Minibinder variants against the Enterococcus putative HNH nuclease YajD

The starting design was a 94-residue helical minibinder that sat with its sixth helix against helices, strands and a loop of the target, the putative HNH nuclease YajD from Enterococcus. All structures and outcomes here were computed, and none was measured.

Target sequence: MSKPKRKCAVASCNVLIDYSEMYCMKHKQIKQEQAYVRNKHYNNTVRYSEKNKQYADFYNSREWKNKRKQILIRDNYICQPCLEEKGLIHEANMVHHKDELKDNWEKRLDEENLESVNTICHNKIDKKNRQNKKTK

Starting binder sequence: MSEEELKYLVGFAAFIILFGEKSESFKEFKENGENRELYERLKSLAEELLESDPEEFLRSEKGEEFKDLIEEFEERRPLMMYELDYIFQVAAEL

Folding the sequences together gives this model.
């Protein structure tokens, strides 16, 4: 008995296994089979989406990198929602699209559609936007 | 592994660490015990990736696990557009 044991991570399973493992042998095999099925479906439909390639290409583009720098400088590298909503000065680390790329591609470089954000403050704003969309 | 894939995986690691602690929708995701265990393992691997040489880590057995768990995570919880934007912006700055 050289190592501590843990319970298999499946809630209904009580098999004890080595602490370094996540699943017992049975559930490890089941998880592998589930991953195979999901991966096959994912590869055929989702992961190879032309839209995701378009977004990646855009964020790597010279046009975006120049615009991003322009927006950060415009905003003095300060998170605009934090400043406007809370009067707080937080450093910005992302340039946010107010109308998302998937909903309004033509505004991807429009300066009125762009603002500098701190990712923590952006998470709070994104939650508010989701709540507002639901009430509409 | 392509440079684009490497950058995406590093961006995902940054995303999972930052958003996993701060995002309310992540909190909801983690209420399920299997999802919580997936997240905790992903976060642990992401931290190791960011503390090491990414190419070396991603070639290792842990790196293969990280890639597999990312696919499982994305299937259970599709990324929101804002999260993809963050990942791609981090990736583009590498």

Along helix 6, binder M81, Y82, D85, Y86, F88, Q89 and A92 faced a surface that included target Y55, Y59, M94, H96 and the loop from E100 to K102. To one side, binder L18, K22 and E24 rested against target T119, I120 and K127, respectively, while binder E37 formed a salt bridge with target R6. Each variant was built on the current lead, the best design so far, beginning with this one.

Variant 1. The swaps evaluated were E to K at position 75 and M to E at position 81, and the result was predicted to bind more loosely than the starting design. Binder E75, in helix 5, had made no lasting target contact, whereas M81 had nestled against target Y55, E100, L101 and K102. The variant could not be placed reliably. Putting an acid near target E100 was a plausible cause, though the swaps were not separated here. Neither was kept.

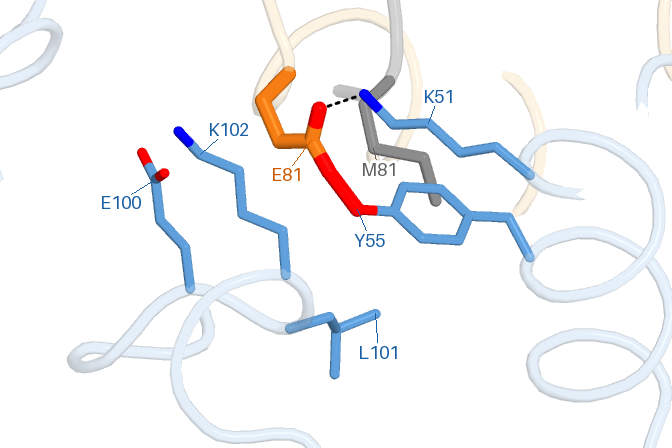
M to E at binder position 81 near target Y55, E100, L101 and K102, with the old side chain gray, the new one orange and target residues blue. Each close-up shows one of several predicted models, with close polar atoms joined by dashes; only those that persist from model to model count as bonds in the text.

Variant 2. For E to Y at position 24 with Q to W at position 89, the predicted outcome was a large loss of affinity. Binder E24, in helix 2, had touched target K127. Binder Q89 had lain against target Y59 and M94 while hydrogen bonding to the V95 backbone. No dependable binding mode emerged. Tryptophan may have been too bulky to reproduce that arrangement, but either swap could have contributed, and both were dropped.

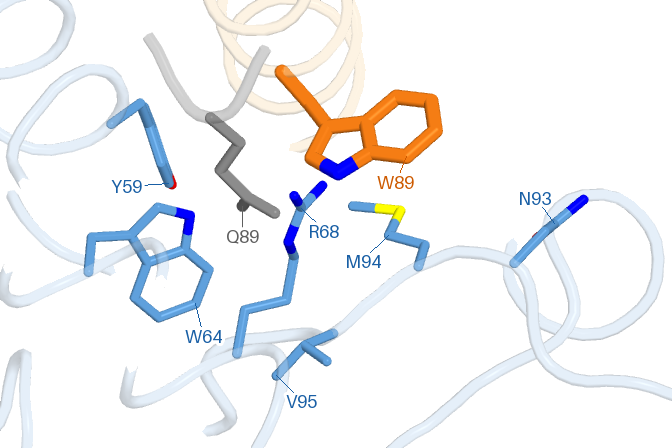
Q to W at binder position 89, with target Y59, W64, M94 and V95.

Variant 3. According to the prediction, E to D at position 37 with Y to T at position 82 made binding far worse. Binder E37, in helix 3, had paired with target R6, and binder Y82 had contacted target M94, H96 and H122 and hydrogen bonded to the T119 backbone. Both side chains became shorter, and the variant's placement was uncertain. Losing the ring seemed the likelier cause, without being isolated. The starting design remained the current lead.

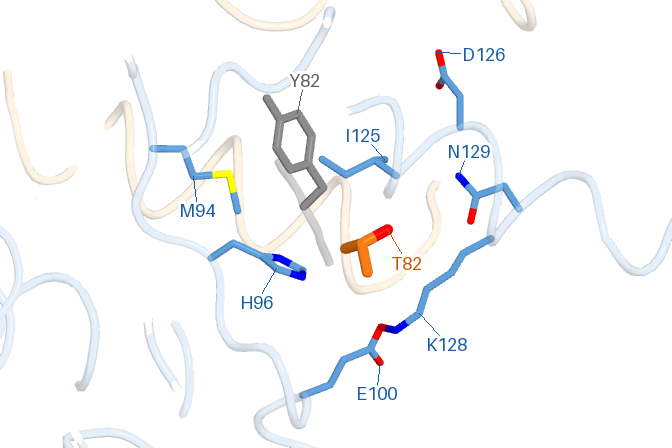
Y to T at binder position 82, with target M94, H96 and E100.

Variant 4. With K to S at position 22 and M to K at position 80, predicted affinity rose above that of the current lead. In helix 1, binder S22 kept the contact that lysine had made with target I120. Binder M80, in a loop, had only grazed target D126, and K80 found no consistent partner. These contacts did not explain the gain or assign it to either swap. Both were carried forward.

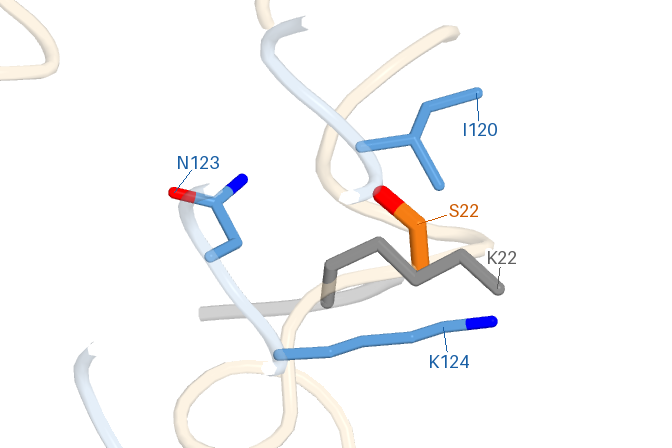
K to S at binder position 22, with target I120, N123 and K124.

Variant 5. The swap under evaluation was L to D at position 79, and it gave a much looser predicted binder than the current lead. Binder L79 lay in a loop without steadily touching the target, so no lost contact explained why the variant lacked a reliable placement. A charge there may have disturbed the binder's own structure just ahead of helix 6. Leucine stayed.

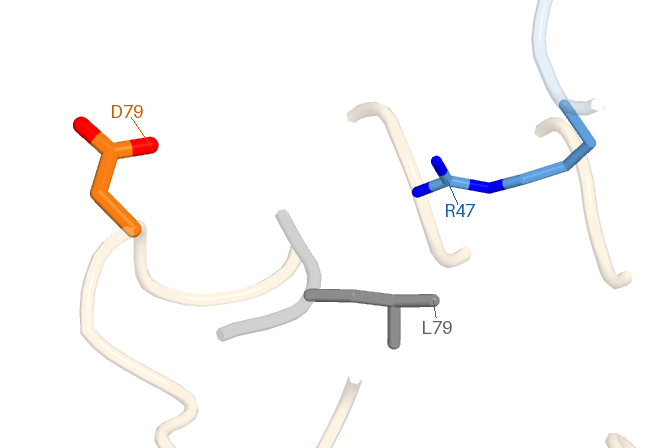
L to D at binder position 79 near target R47, with the variant laid onto the earlier design's pose.

Variant 6. For S to L at position 25 with E to A at position 72, the prediction was a steep loss of affinity. Neither binder S25 in helix 2 nor E72 in helix 5 had held a target contact, and the new complex could not be modelled with confidence. The contacts offered no explanation, although an effect on the binder's fold was possible. Both swaps were discarded.

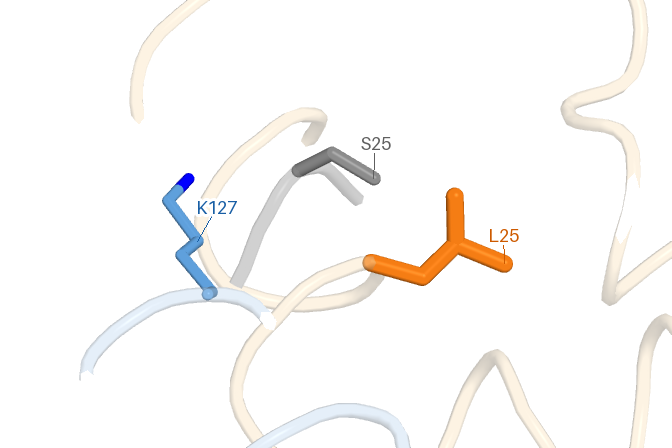
S to L at binder position 25 near target K127, with the variant superimposed on the earlier design's pose.

Variant 7. As modelled, the variant with M to N at position 81 bound worse than the current lead. Methionine had spanned target Y55, E100, L101 and K102. Asparagine hydrogen bonded to E100 and still touched K102, but no longer reached Y55 or L101. The new bond apparently did not repay the loss of a long, flexible, nonpolar side chain, and methionine was retained.

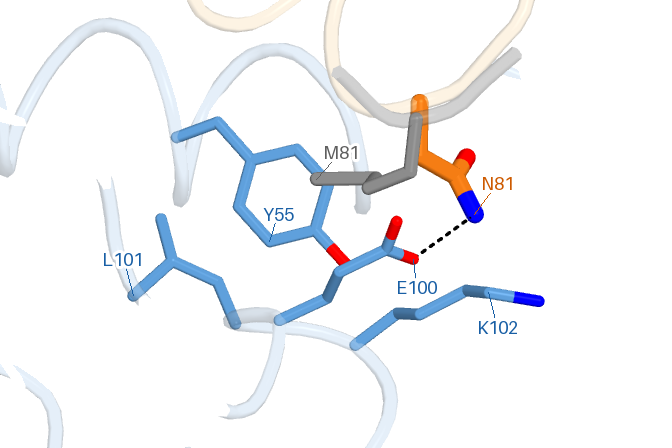
M to N at binder position 81, with target Y55, E100, L101 and K102.

Variant 8. With F to Y at position 19 and Y to N at position 86, expected affinity sank far below that of the current lead. Binder F19, in helix 1, had leaned on target T119 and N123, and binder Y86 on target M94 and T119. No trustworthy arrangement was found afterward. Both swaps added polarity around target T119, which may have spoiled the packing there, but their shares were unknown. Neither was kept.

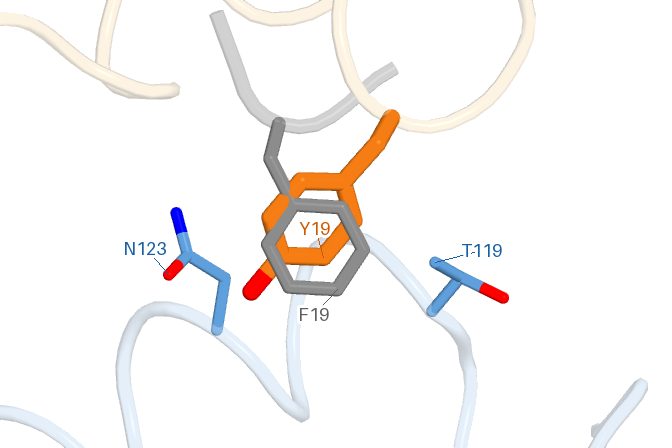
F to Y at binder position 19, with target T119 and N123.

Variant 9. Here S to Y at position 22 was evaluated, and the resulting binder was predicted to be looser than the current lead. Tyrosine touched target I120 as serine had, but the binder shifted on the target. This suggested that a large ring could not fit there without moving the rest of the interface. Serine stayed.

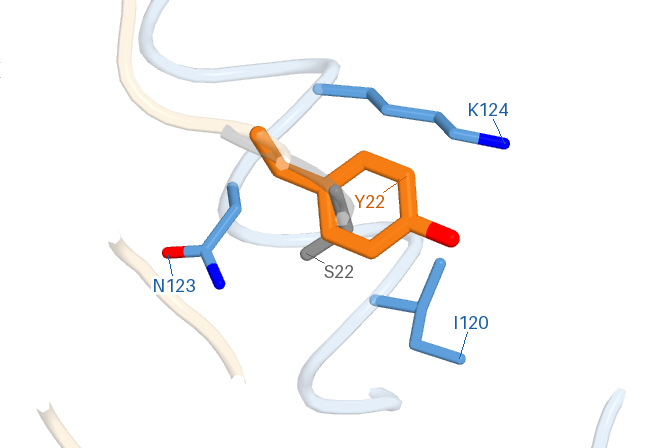
S to Y at binder position 22, with target I120, N123 and K124.

Variant 10. For Y to F at position 82, the predicted outcome was a gain of affinity. In the current lead, binder Y82 had rested only on target H122, whereas phenylalanine reached M94, H96, V117 and T119 as well. A hydroxyl is costly to bury without a good partner, so removing it probably let the ring settle into this partly nonpolar hollow. The variant became the current lead.

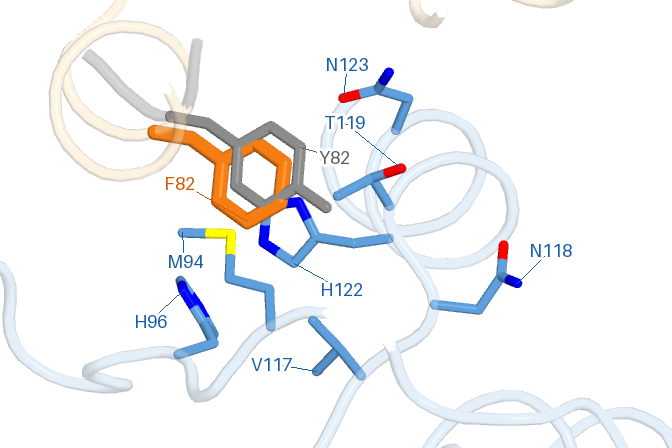
Y to F at binder position 82, with target M94, H96, V117, T119 and H122.

Variant 11. According to the prediction, the variant with D to E at position 85 bound about as well as the current lead. Aspartate had touched and hydrogen bonded to target Y59. The longer glutamate instead lay against target M94 and H96, bonding to H96 and the H97 backbone. Binder S22 also gained a hydrogen bond to target N123, while binder F88 lost touch with target N52. The exchanges seemed to cancel, and aspartate was retained.

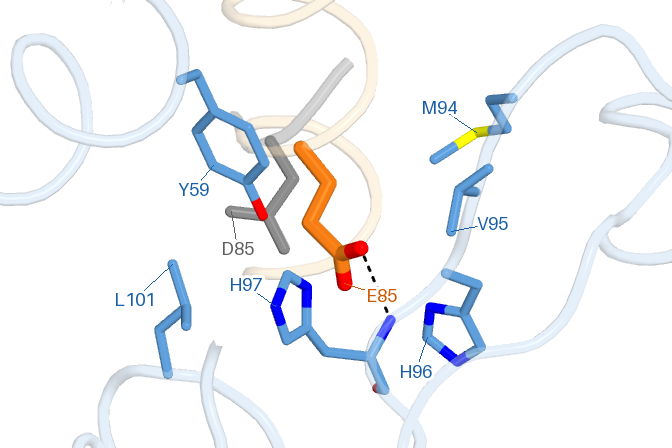
D to E at binder position 85, with target Y59, M94, H96 and H97.

Variant 12. With M to E at position 81, this time alone, computed affinity fell below that of the current lead. Glutamate kept contact with target Y55, E100 and K102 and added hydrogen bonds to Y55 and the K102 backbone, but lost L101. Binder S22 gained a bond to target N123. Confining a charge beside target E100, with less nonpolar contact, probably cost more than these bonds returned. The swap was dropped.

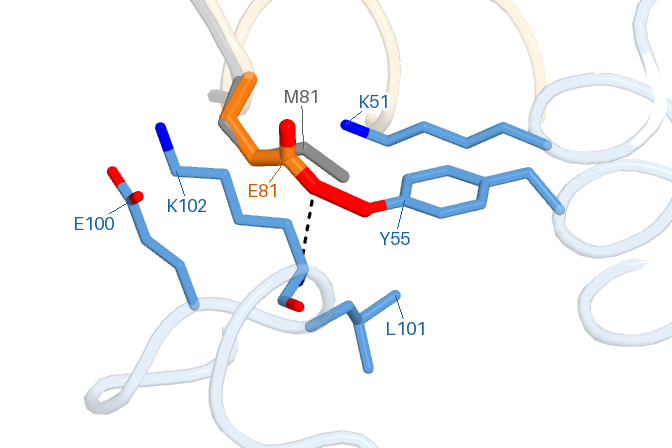
M to E at binder position 81, with target K51, Y55, E100, L101 and K102.

Variant 13. The swap examined was F to L at position 82, which gave a looser predicted binder than the current lead. Leucine held on to target M94 and H122 but gave up H96, V117 and T119. The binder moved, and its S22 picked up a hydrogen bond to target N123. Nonpolar character alone seemed insufficient without the broad, flat ring, so phenylalanine stayed.

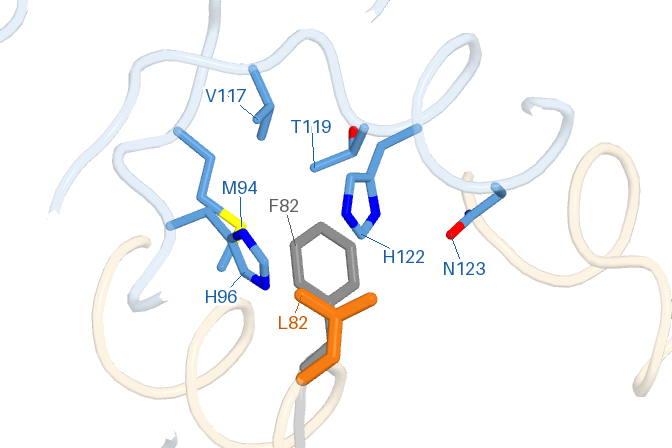
F to L at binder position 82, with target M94, H96, V117, T119 and H122.

Variant 14. For M to D at position 81, the predicted outcome was a large loss of affinity. Aspartate formed a salt bridge with target K102, but lost Y55 and L101 and sat close to the negative E100. Binder L18 gained contact with target T119. Aspartate appeared to combine asparagine's short reach with glutamate's charge, which would account for a heavier loss than with either. It was not kept.

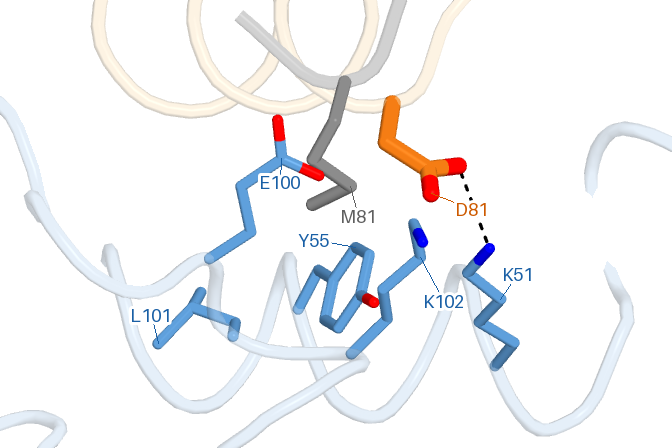
M to D at binder position 81, with target Y55, E100, L101 and K102.

Variant 15. As modelled, the variant with L to E at position 18 bound better than the current lead. In helix 1, binder L18 had only brushed target N93 and T119. Glutamate hydrogen bonded to both and lay against T119, and binder S22 gained a bond to target N123. A carboxylate probably suited the amide and hydroxyl there better than a hydrocarbon did. This variant became the current lead.

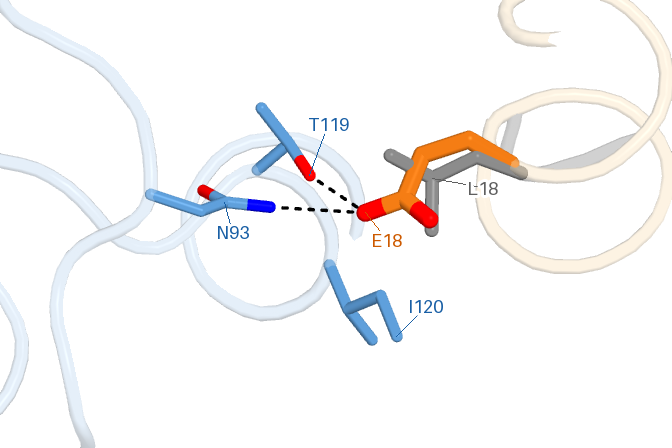
L to E at binder position 18 near target N93, T119 and I120, with the old binder laid onto the new pose.

Variant 16. With A to T at position 92, predicted affinity dropped far below that of the current lead. Alanine had sat against target Y59 and N60, its backbone hydrogen bonded to K65. Threonine touched these residues but lost the bond. Binder K7 and Q89 gained bonds to target N60 and R68, respectively, while binder E18 lost its bond to target N93 and its packing against T119. The branched side chain may have crowded a close fit and unsettled distant contacts. Alanine stayed.

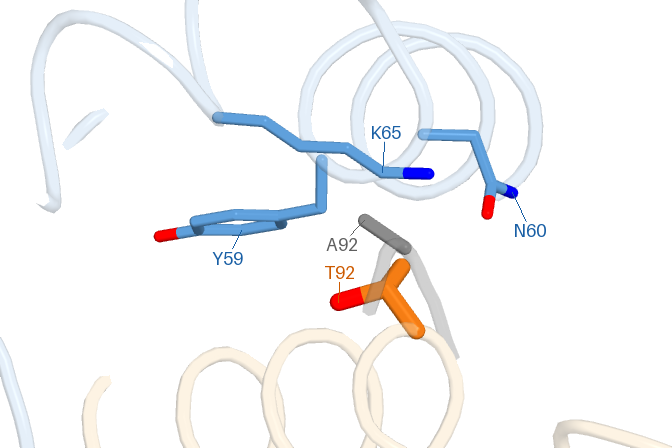
A to T at binder position 92, with target Y59, N60 and K65.

Variant 17. The swaps evaluated were S to K at position 22 and F to Y at position 82, and the result was predicted to bind more loosely than the current lead. Binder K22 met target H122 in place of I120 and N123. Binder Y82 kept target H122 but left M94, H96 and V117 for I125 and D126. The binder slid, rearranging the contacts of its F19, S23 and E24 and parting its Q89 from target M94. The loss agreed with variant 10, although lysine's share remained unknown. Neither swap was kept.

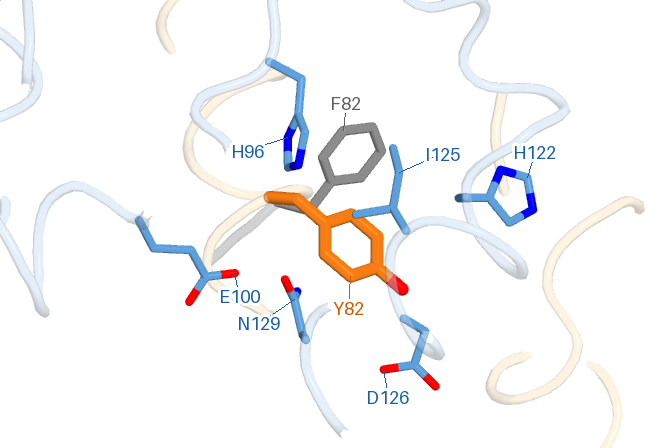
F to Y at binder position 82 near target H96, H122, I125 and D126, with the old binder laid onto the new pose.

Variant 18. For E to I at position 37 with R to S at position 76, the predicted outcome was essentially no change in affinity. Binder E37 had no persistent partner in the current lead, and isoleucine reached target R6 and M22. Position 76, in helix 5, held no steady contact before or after. Binder D68 and E71 newly touched target A35 and Y42, respectively. These outlying contacts apparently added little, and the swaps were not adopted.

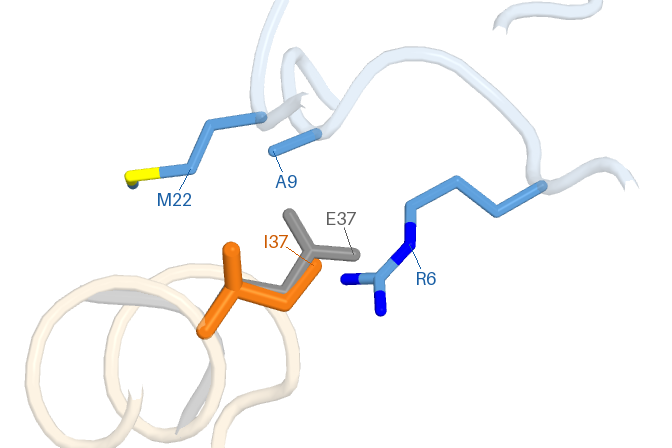
E to I at binder position 37 near target R6, A9 and M22, with the old binder superimposed on the new pose.

The best design overall was variant 15, which carried L to E at position 18, K to S at position 22, M to K at position 80 and Y to F at position 82. It was predicted to bind far better than the starting design, through a confidently modelled interface.

Final binder sequence: MSEEELKYLVGFAAFIIEFGESSESFKEFKENGENRELYERLKSLAEELLESDPEEFLRSEKGEEFKDLIEEFEERRPLKMFELDYIFQVAAEL

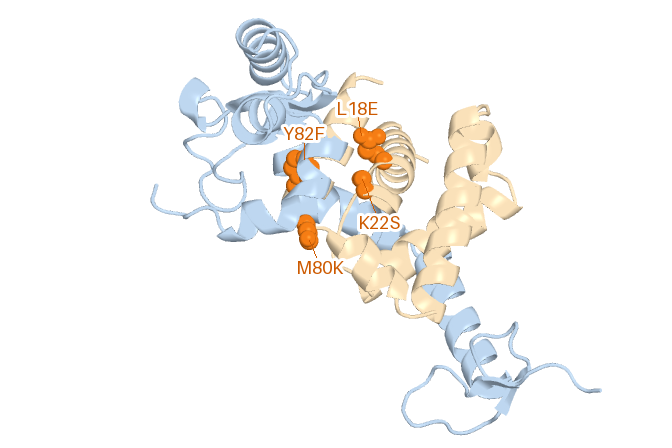
The whole final complex, with the target pale blue, the binder pale orange and side chains that differ from the start as orange spheres.

The predictions favored an interface carried by binder helix 6. Position 82 did best with phenylalanine, a ring without a hydroxyl, against target M94, H96, V117 and H122. Position 81 favored long, nonpolar methionine against target Y55 and L101 over the polar and acidic replacements tried, even when they made new bonds. Position 92 favored small alanine over threonine, while position 85 accepted either acid. Binder Y86 and Q89 seemed worth preserving, though they were changed only alongside other swaps, and F88 lay against target Y55 and Y59 without being tested.

On helix 1, the predictions favored glutamate at position 18, accepting hydrogen bonds from target N93 and T119, and small, polar serine at position 22. They argued against added bulk at positions 22 and 92, an acid beside target E100, and aspartate in place of the loop leucine at position 79. Extra contacts at the margins brought no predicted benefit.